Engineer: The target is an HTH HARE-type domain-containing protein from Planctomycetota: MPIIDSILAACREVLEMEGDPQSPYWLASQMMEMKMWRASEHDVRAALENDIELRGGQSLFVKIGDDEWALRSWTGS

The starting nanobody, numbered sequentially like the target, is: QVQLVESGGGLVQAGGSLRLSCAASGSVSNNFLLGWYRQAPGKQRELVATINGGDRTNYADSVKGRFTISRDNAKNTVYLQMNSLKPEDTAVYYCRHTEIEGGTGTRYWGQGTQVTVSS

Computed backbone of the complex, before any changes:
């Protein structure tokens, strides 16, 4: 397991393990269940939204539909 | 605009095998995430398997070792090989394509194909 030092690092790891887009609620629940990081759904949503706002197309995350999140690296190329 | 057509469903005895196909037509911009999902009566739709643009696969625990997802990019087709089928695999199986552009993604769903496993 890579070093988890932020909400976004936890989101990345959980999404890699799941392999399917997930809501901030699910991500927060899963990272807590796996004892990876403690964050609320609100904190996870805020971190993801802020990252997209700040980085745009350079974010590691993409938003799918209204409220699910995935990894840009899943393009594979 | 992407259209997805599933095929290969049917009735099979427990222990048998089926291969599902999902052919995409229309303009496919990339192969970000392709997957199979299933929904049994009275249950929520659940993930079965995914394959991403880098060919990394992921499986629900209930199907690991029995099901294999694969794709043929020349035919824009994703497959689900289902072996050692059990009655609890009975469901409507849906394929899903997720495509991205910029920071957002769009989902396309097929109409579904019925798989029924008799004991």

Analyst: The structures and binding effects here, however plausible, are computed rather than measured.

Engineer: The first trial makes Phe32Leu, Asn52Ile and Gly103Ala in the binder. Phe32 in CDR1 rests against target Ala70, Leu71, Arg72, Trp74 and Thr75. Asn52 in CDR2 also meets Trp74, and Gly103 in CDR3 shares a backbone hydrogen bond with target Lys63. What happens?

Analyst: The combination is expected to reduce affinity greatly. No reliable binding pose emerges, so no single substitution can be blamed.

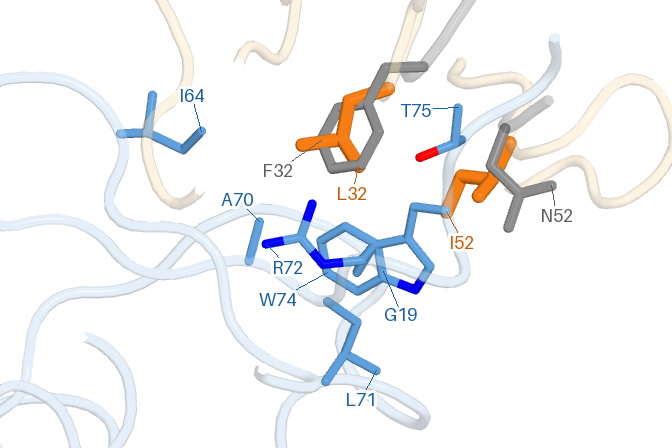
Phe32Leu and Asn52Ile near target Ala70, Leu71 and Trp74, with old side chains gray, new ones orange and target residues blue. Each close-up shows one of several predicted models, with close polar atoms joined by dashes; the discussion ignores those that don't recur across predictions.

Engineer: What about Phe32Leu with Asn31Leu and Gly53Arg? Asn31 has no steady contact, while Gly53 in CDR2 bonds backbone to backbone with target Trp74.

Analyst: This variant is predicted to bind far more weakly, and its placement is uncertain. Arginine may crowd a close backbone approach, but that effect is not isolated.

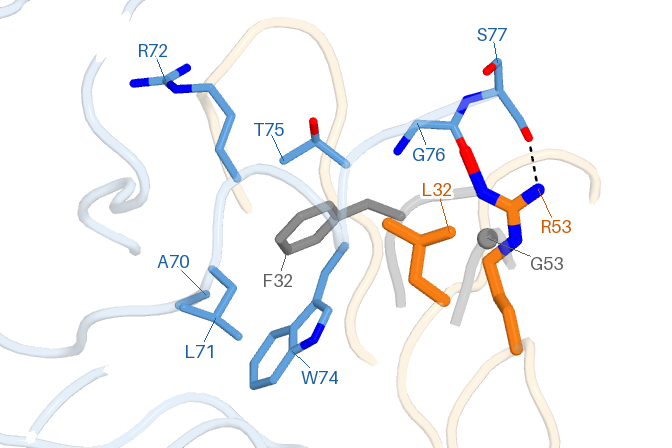
Phe32Leu and Gly53Arg beside target Arg72, Trp74 and Thr75.

Engineer: Ile100 in CDR3 lies against target Val62 and Thr75. How does Ile100Val fare?

Analyst: It is predicted to be neutral and is not carried forward. The shorter valine keeps Val62 and loses Thr75, suggesting that the latter contact matters little.

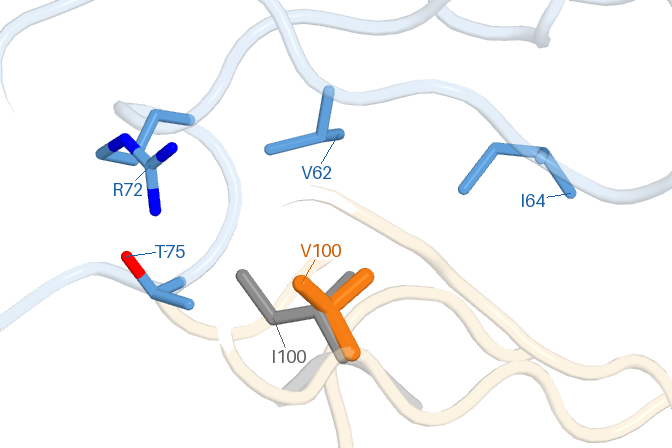
Ile100Val with target Val62 and Thr75.

Engineer: Take Phe32Tyr with Gly102Lys. Phe32 covers the target patch around Leu71, and the backbone of Gly102 in CDR3 hydrogen-bonds to target Arg72.

Analyst: The pair is predicted to be strongly deleterious, with no dependable pose. The tyrosine hydroxyl may fit poorly, or lysine may bring an unwelcome positive charge near Arg72.

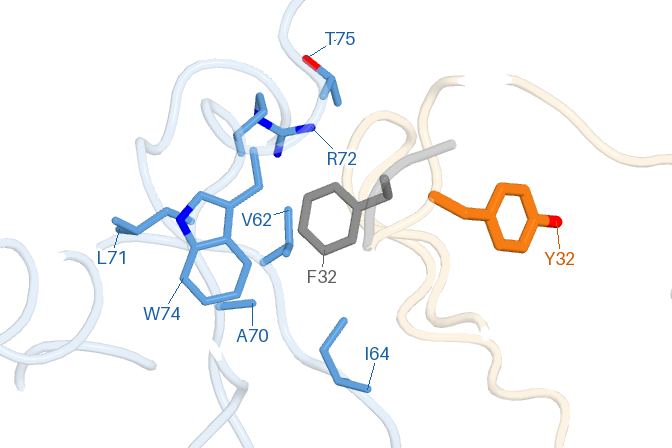
Phe32Tyr, laid onto the earlier design's pose, near target Ala70, Leu71 and Trp74.

Engineer: And Leu33Met alone? This CDR1 leucine touches target Pro21 and Trp74.

Analyst: It is expected to reduce affinity sharply, leaving the binding geometry unresolved. Methionine is also hydrophobic, so leucine's compact, branched shape probably matters.

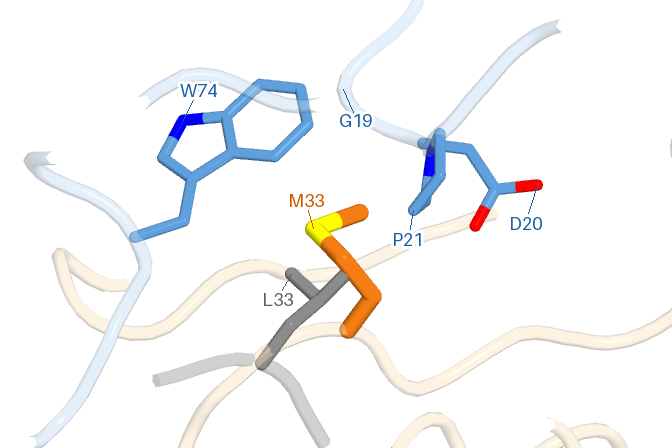
Leu33Met with target Pro21 and Trp74.

Engineer: Suppose Gly53Ser joins Ile100Arg. Gly53 holds the backbone of target Trp74, and Ile100 contacts target Val62 and Thr75.

Analyst: Much weaker binding is predicted, without a trustworthy pose. A charged arginine may suit the hydrophobic Val62 poorly, though serine could also be responsible.

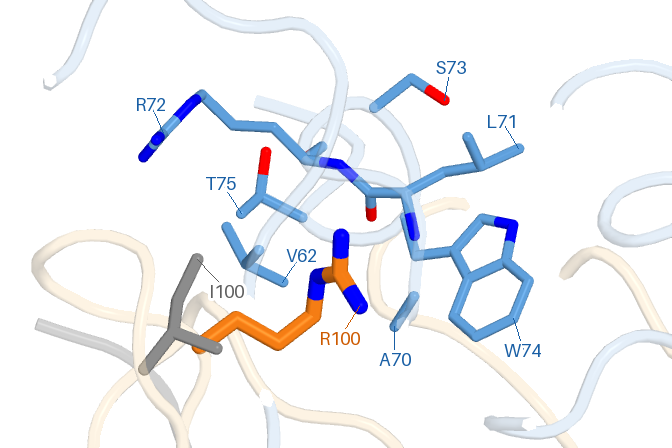
Ile100Arg, laid onto the earlier design's pose, near target Val62 and Thr75.

Engineer: What does Leu33Tyr do, replacing the leucine against target Pro21 and Trp74 with an aromatic?

Analyst: It is predicted to be highly deleterious, and no clear pose forms. Together with methionine, it suggests a site that resists longer or bulkier side chains.

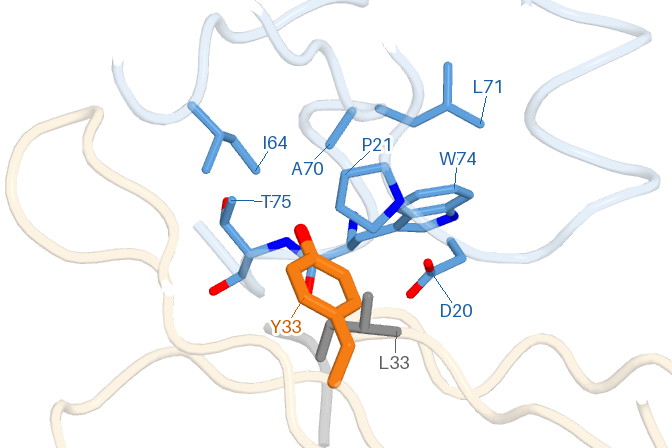
Leu33Tyr beside target Asp20, Pro21 and Trp74.

Engineer: Consider Arg56Lys with Gly103Ala. Arg56 in CDR2 makes a salt bridge to target Glu16 and a hydrogen bond to its backbone. Gly103 pairs with the backbone of target Lys63.

Analyst: This variant is predicted to bind more tightly and becomes the best design so far. Lys56 keeps the hydrogen bond but loses the salt bridge. Ala103 keeps its backbone bond and adds packing against target Ile52 and Gly56. Its methyl group plausibly fills a small gap, although the two substitutions share the credit.

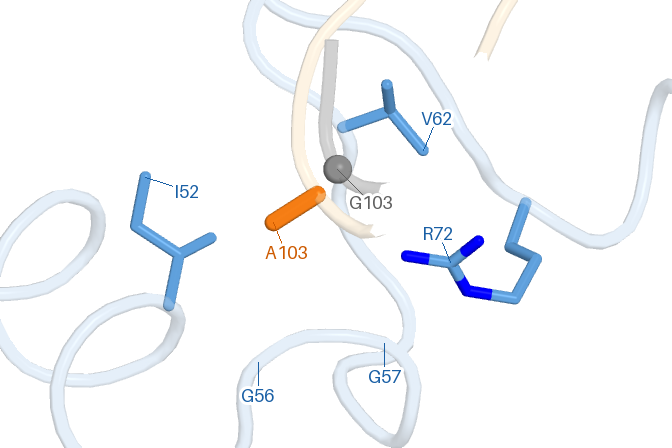
Gly103Ala with target Ile52, Gly56 and Gly57.

Engineer: On that design come Asn31Leu, Phe32Leu and Thr98Ile. Asn31 has no lasting contact, Phe32 now touches target Ala70, Leu71, Trp74 and Thr75, and Thr98 in CDR3 meets target Ile64. The result?

Analyst: The trio is expected to enhance affinity and is kept. Leu31 grazes Thr75, Leu32 rests on Arg72 and Trp74, and Ile98 spans target Pro21 and Ile64. Binder Leu33 shifts from Pro21 to target Asp20. Replacing polar threonine between two nonpolar residues may drive the gain, but it is not tested alone.

With Leu31, Leu32 and Ala103 now all accepted, suspicion in the first two trials falls on Asn52Ile and Gly53Arg, though the backgrounds differ.

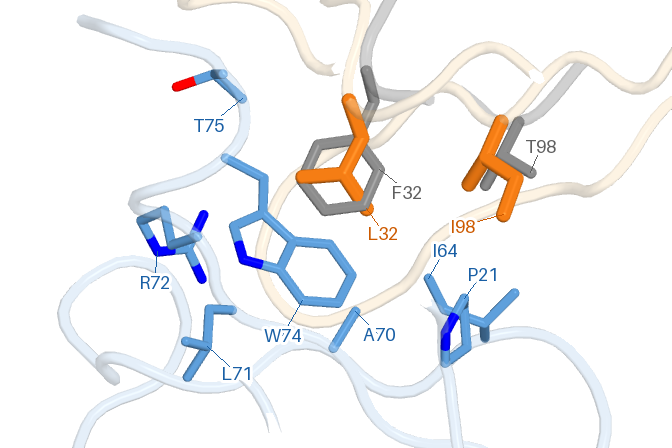
Phe32Leu and Thr98Ile with target Pro21, Ile64, Arg72 and Trp74.

Engineer: How about Leu33Arg with Ala103Leu? Leu33 touches target Asp20 and Trp74, while Ala103 sits against target Ile52 and Gly56 and bonds to Lys63.

Analyst: Affinity is expected to fall steeply, and no pose is credible. Arginine fits the pattern of longer residues faring poorly at 33, and leucine may also overfill the space at 103.

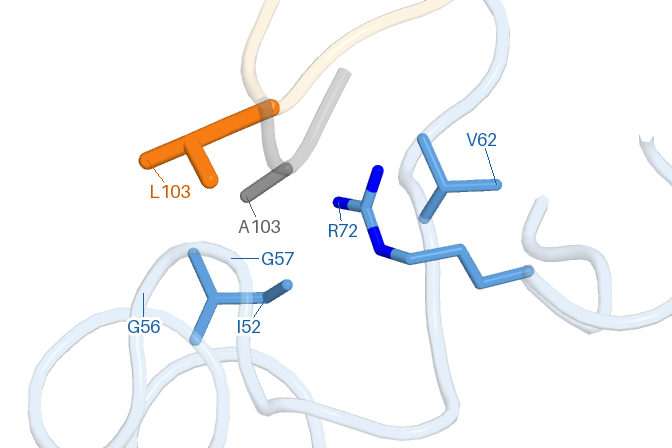
Ala103Leu near target Ile52, Gly56 and Gly57.

Engineer: Arg107 in CDR3 forms a salt bridge with target Glu68. What follows from Arg107Ser?

Analyst: It is predicted to be beneficial, giving a new best design so far. Serine only brushes target Ile64, but binder Arg96 switches its salt bridge from target Asp20 to Glu68. Binder Leu33 returns from Asp20 to Pro21, and Tyr37 gains packing on Asp20. Removing one arginine may let the other settle into a better arrangement.

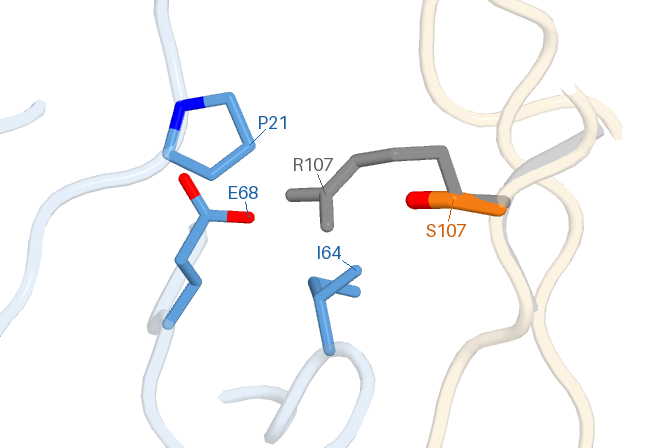
Arg107Ser with target Ile64 and Glu68.

Engineer: From there, take Asn52Leu and Ser107Tyr. Asn52 leans on target Trp74, and Ser107 skims target Ile64.

Analyst: Together they are predicted to bind much more weakly. Leu52 touches target Gly19 and Trp74, while Tyr107 packs on Ile64 and hydrogen-bonds to Glu68. However, binder Arg96 again pairs with target Asp20, Leu47 and Thr50 lose their packing there, and Leu33 loses Trp74. The local gains seem to cost the surrounding fit.

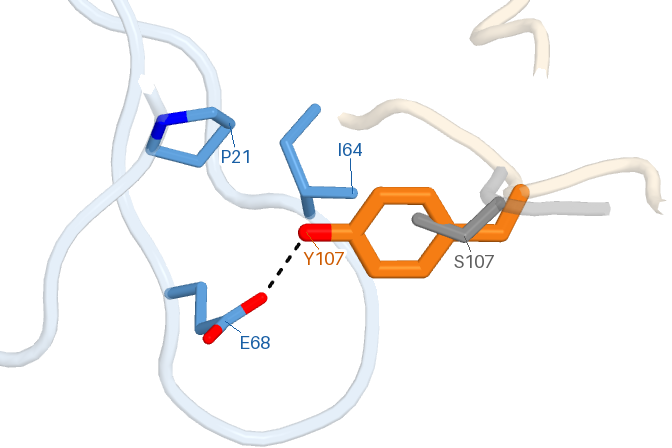
Ser107Tyr beside target Ile64 and Glu68.

Engineer: What of Leu33Tyr, Asn52Phe and Ala103Gly? Leu33 contacts target Pro21 and Trp74, Asn52 also meets Trp74, and Ala103 engages target Ile52, Gly56 and Lys63.

Analyst: A large drop in affinity is predicted. Tyr33 bonds to the backbone of target Gly19 and keeps Trp74, and Phe52 touches both. Gly103 loses its packing and backbone bond, while binder Leu32 slips off Trp74 and Ile98 off target Ile64. Two added rings may displace the loops, with the missing methyl possibly contributing.

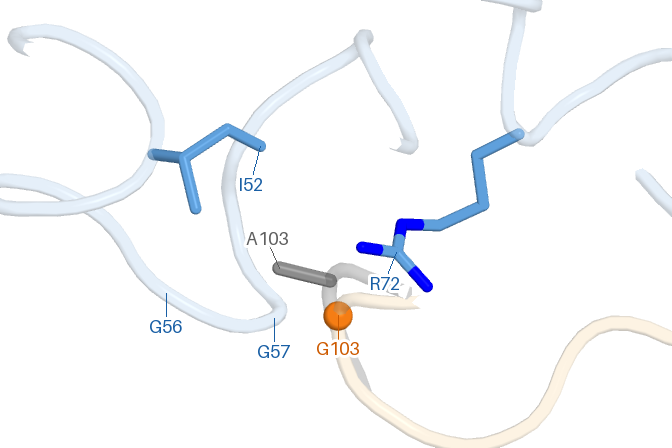
Ala103Gly near target Ile52, Gly56 and Arg72.

Engineer: Another trial pairs Gly53Ser with Ile98Leu. Gly53 bonds to the backbone of target Trp74, and Ile98 spans target Pro21 and Ile64.

Analyst: This is expected to reduce affinity substantially. Ser53 keeps that bond and adds others to the target backbone from Trp74 to Gly76, and Leu98 retains both partners. Yet binder Leu33 loses Pro21 and Trp74, and Thr50 its packing on target Asp20. The extra hydrogen bonds apparently cannot offset the disturbed packing.

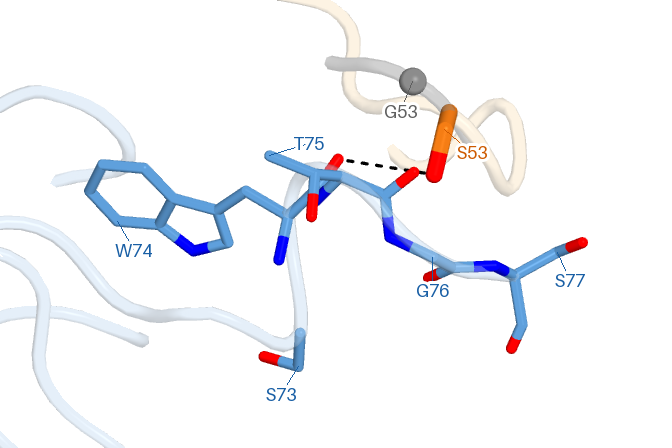
Gly53Ser with target Trp74, Thr75 and Gly76.

Engineer: And Leu32Asn, Asn58Tyr and Ala103Ile? Leu32 rests on target Trp74, Asn58 in CDR2 on target Gly19, and Ala103 on target Ile52 and Gly56, with its bond to Lys63.

Analyst: The set is predicted to be deleterious, though less severely. Asn32 touches target Thr75 instead of Trp74. Tyr58 lies along target Met17, Glu18 and Gly19 and bonds to the Glu16 backbone, while Ile103 keeps alanine's contacts. Losing hydrophobic cover on Trp74 may be the cost, but the contacts do not settle it.

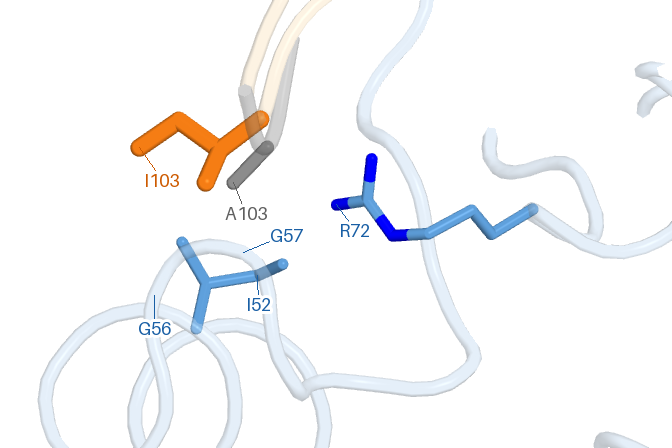
Ala103Ile beside target Ile52, Gly56 and Gly57.

Engineer: What about Lys56His with Arg96Tyr? Lys56 bonds to the backbone of target Glu16, and Arg96 in CDR3 pairs with target Glu68.

Analyst: The variant is predicted to bind far more weakly. His56 only packs on target Gly19, and Tyr96 finds no steady partner. Binder Tyr37 releases target Asp20 and Leu33 releases Trp74, although Thr50 and Asn58 make new Asp20 contacts and Gly54 bonds to Trp74. Removing two positive charges probably suits this acidic surface poorly.

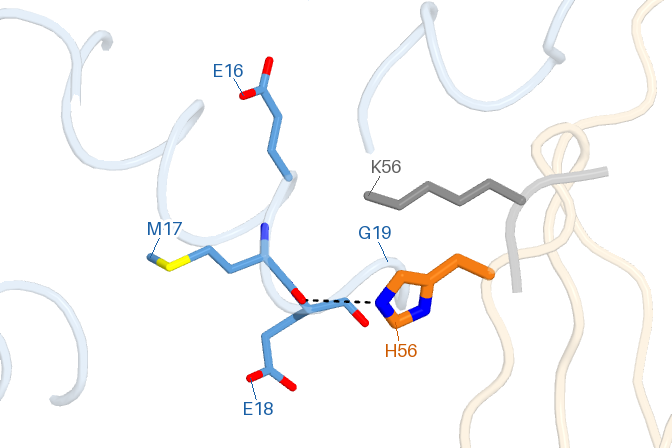
Lys56His with target Glu16, Glu18 and Gly19.

Engineer: Which design comes out best overall?

Analyst: The one carrying Asn31Leu, Phe32Leu, Arg56Lys, Thr98Ile, Gly103Ala and Arg107Ser. It has a confidently modelled interface and is predicted to bind far more tightly than the start: QVQLVESGGGLVQAGGSLRLSCAASGSVSNLLLLGWYRQAPGKQRELVATINGGDKTNYADSVKGRFTISRDNAKNTVYLQMNSLKPEDTAVYYCRHIEIEGATGTSYWGQGTQVTVSS

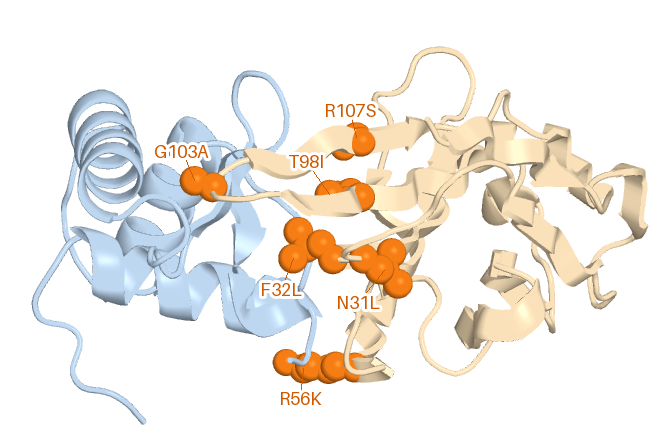
The whole final complex, with the target pale blue, the binder pale orange and side chains that differ from the start as orange spheres.

Engineer: What does this target want from a binder?

Analyst: The predictions favor compact hydrophobic side chains on its nonpolar patches: binder Leu32 and Leu33 on Trp74, Leu33 and Ile98 on Pro21, Ile98 on Ile64, and isoleucine or valine at 100 on Val62. Alanine at 103 suits the space by target Ile52 and Gly56.

Polar contacts surround that packing. Binder Gly53 bonds to the backbone of target Trp74, Gly102 to Arg72, and Ala103 and Gly105 to the Lys63 backbone. Framework Tyr37 and Leu47 hold target Asp20, Thr50 and Lys56 bond to the Gly19 and Glu16 backbones, and Arg96 pairs with Glu68, with a small serine preferred to arginine at 107.

The predictions argue most clearly against longer or bulkier residues at binder position 33. Hydrophobic replacements for Asn52, side chains at Gly53 or Gly102, and larger residues at 103 also look unfavorable, though only combinations test them. New contacts are a poor trade when they loosen the modelled hold on target Asp20, Pro21 and Trp74.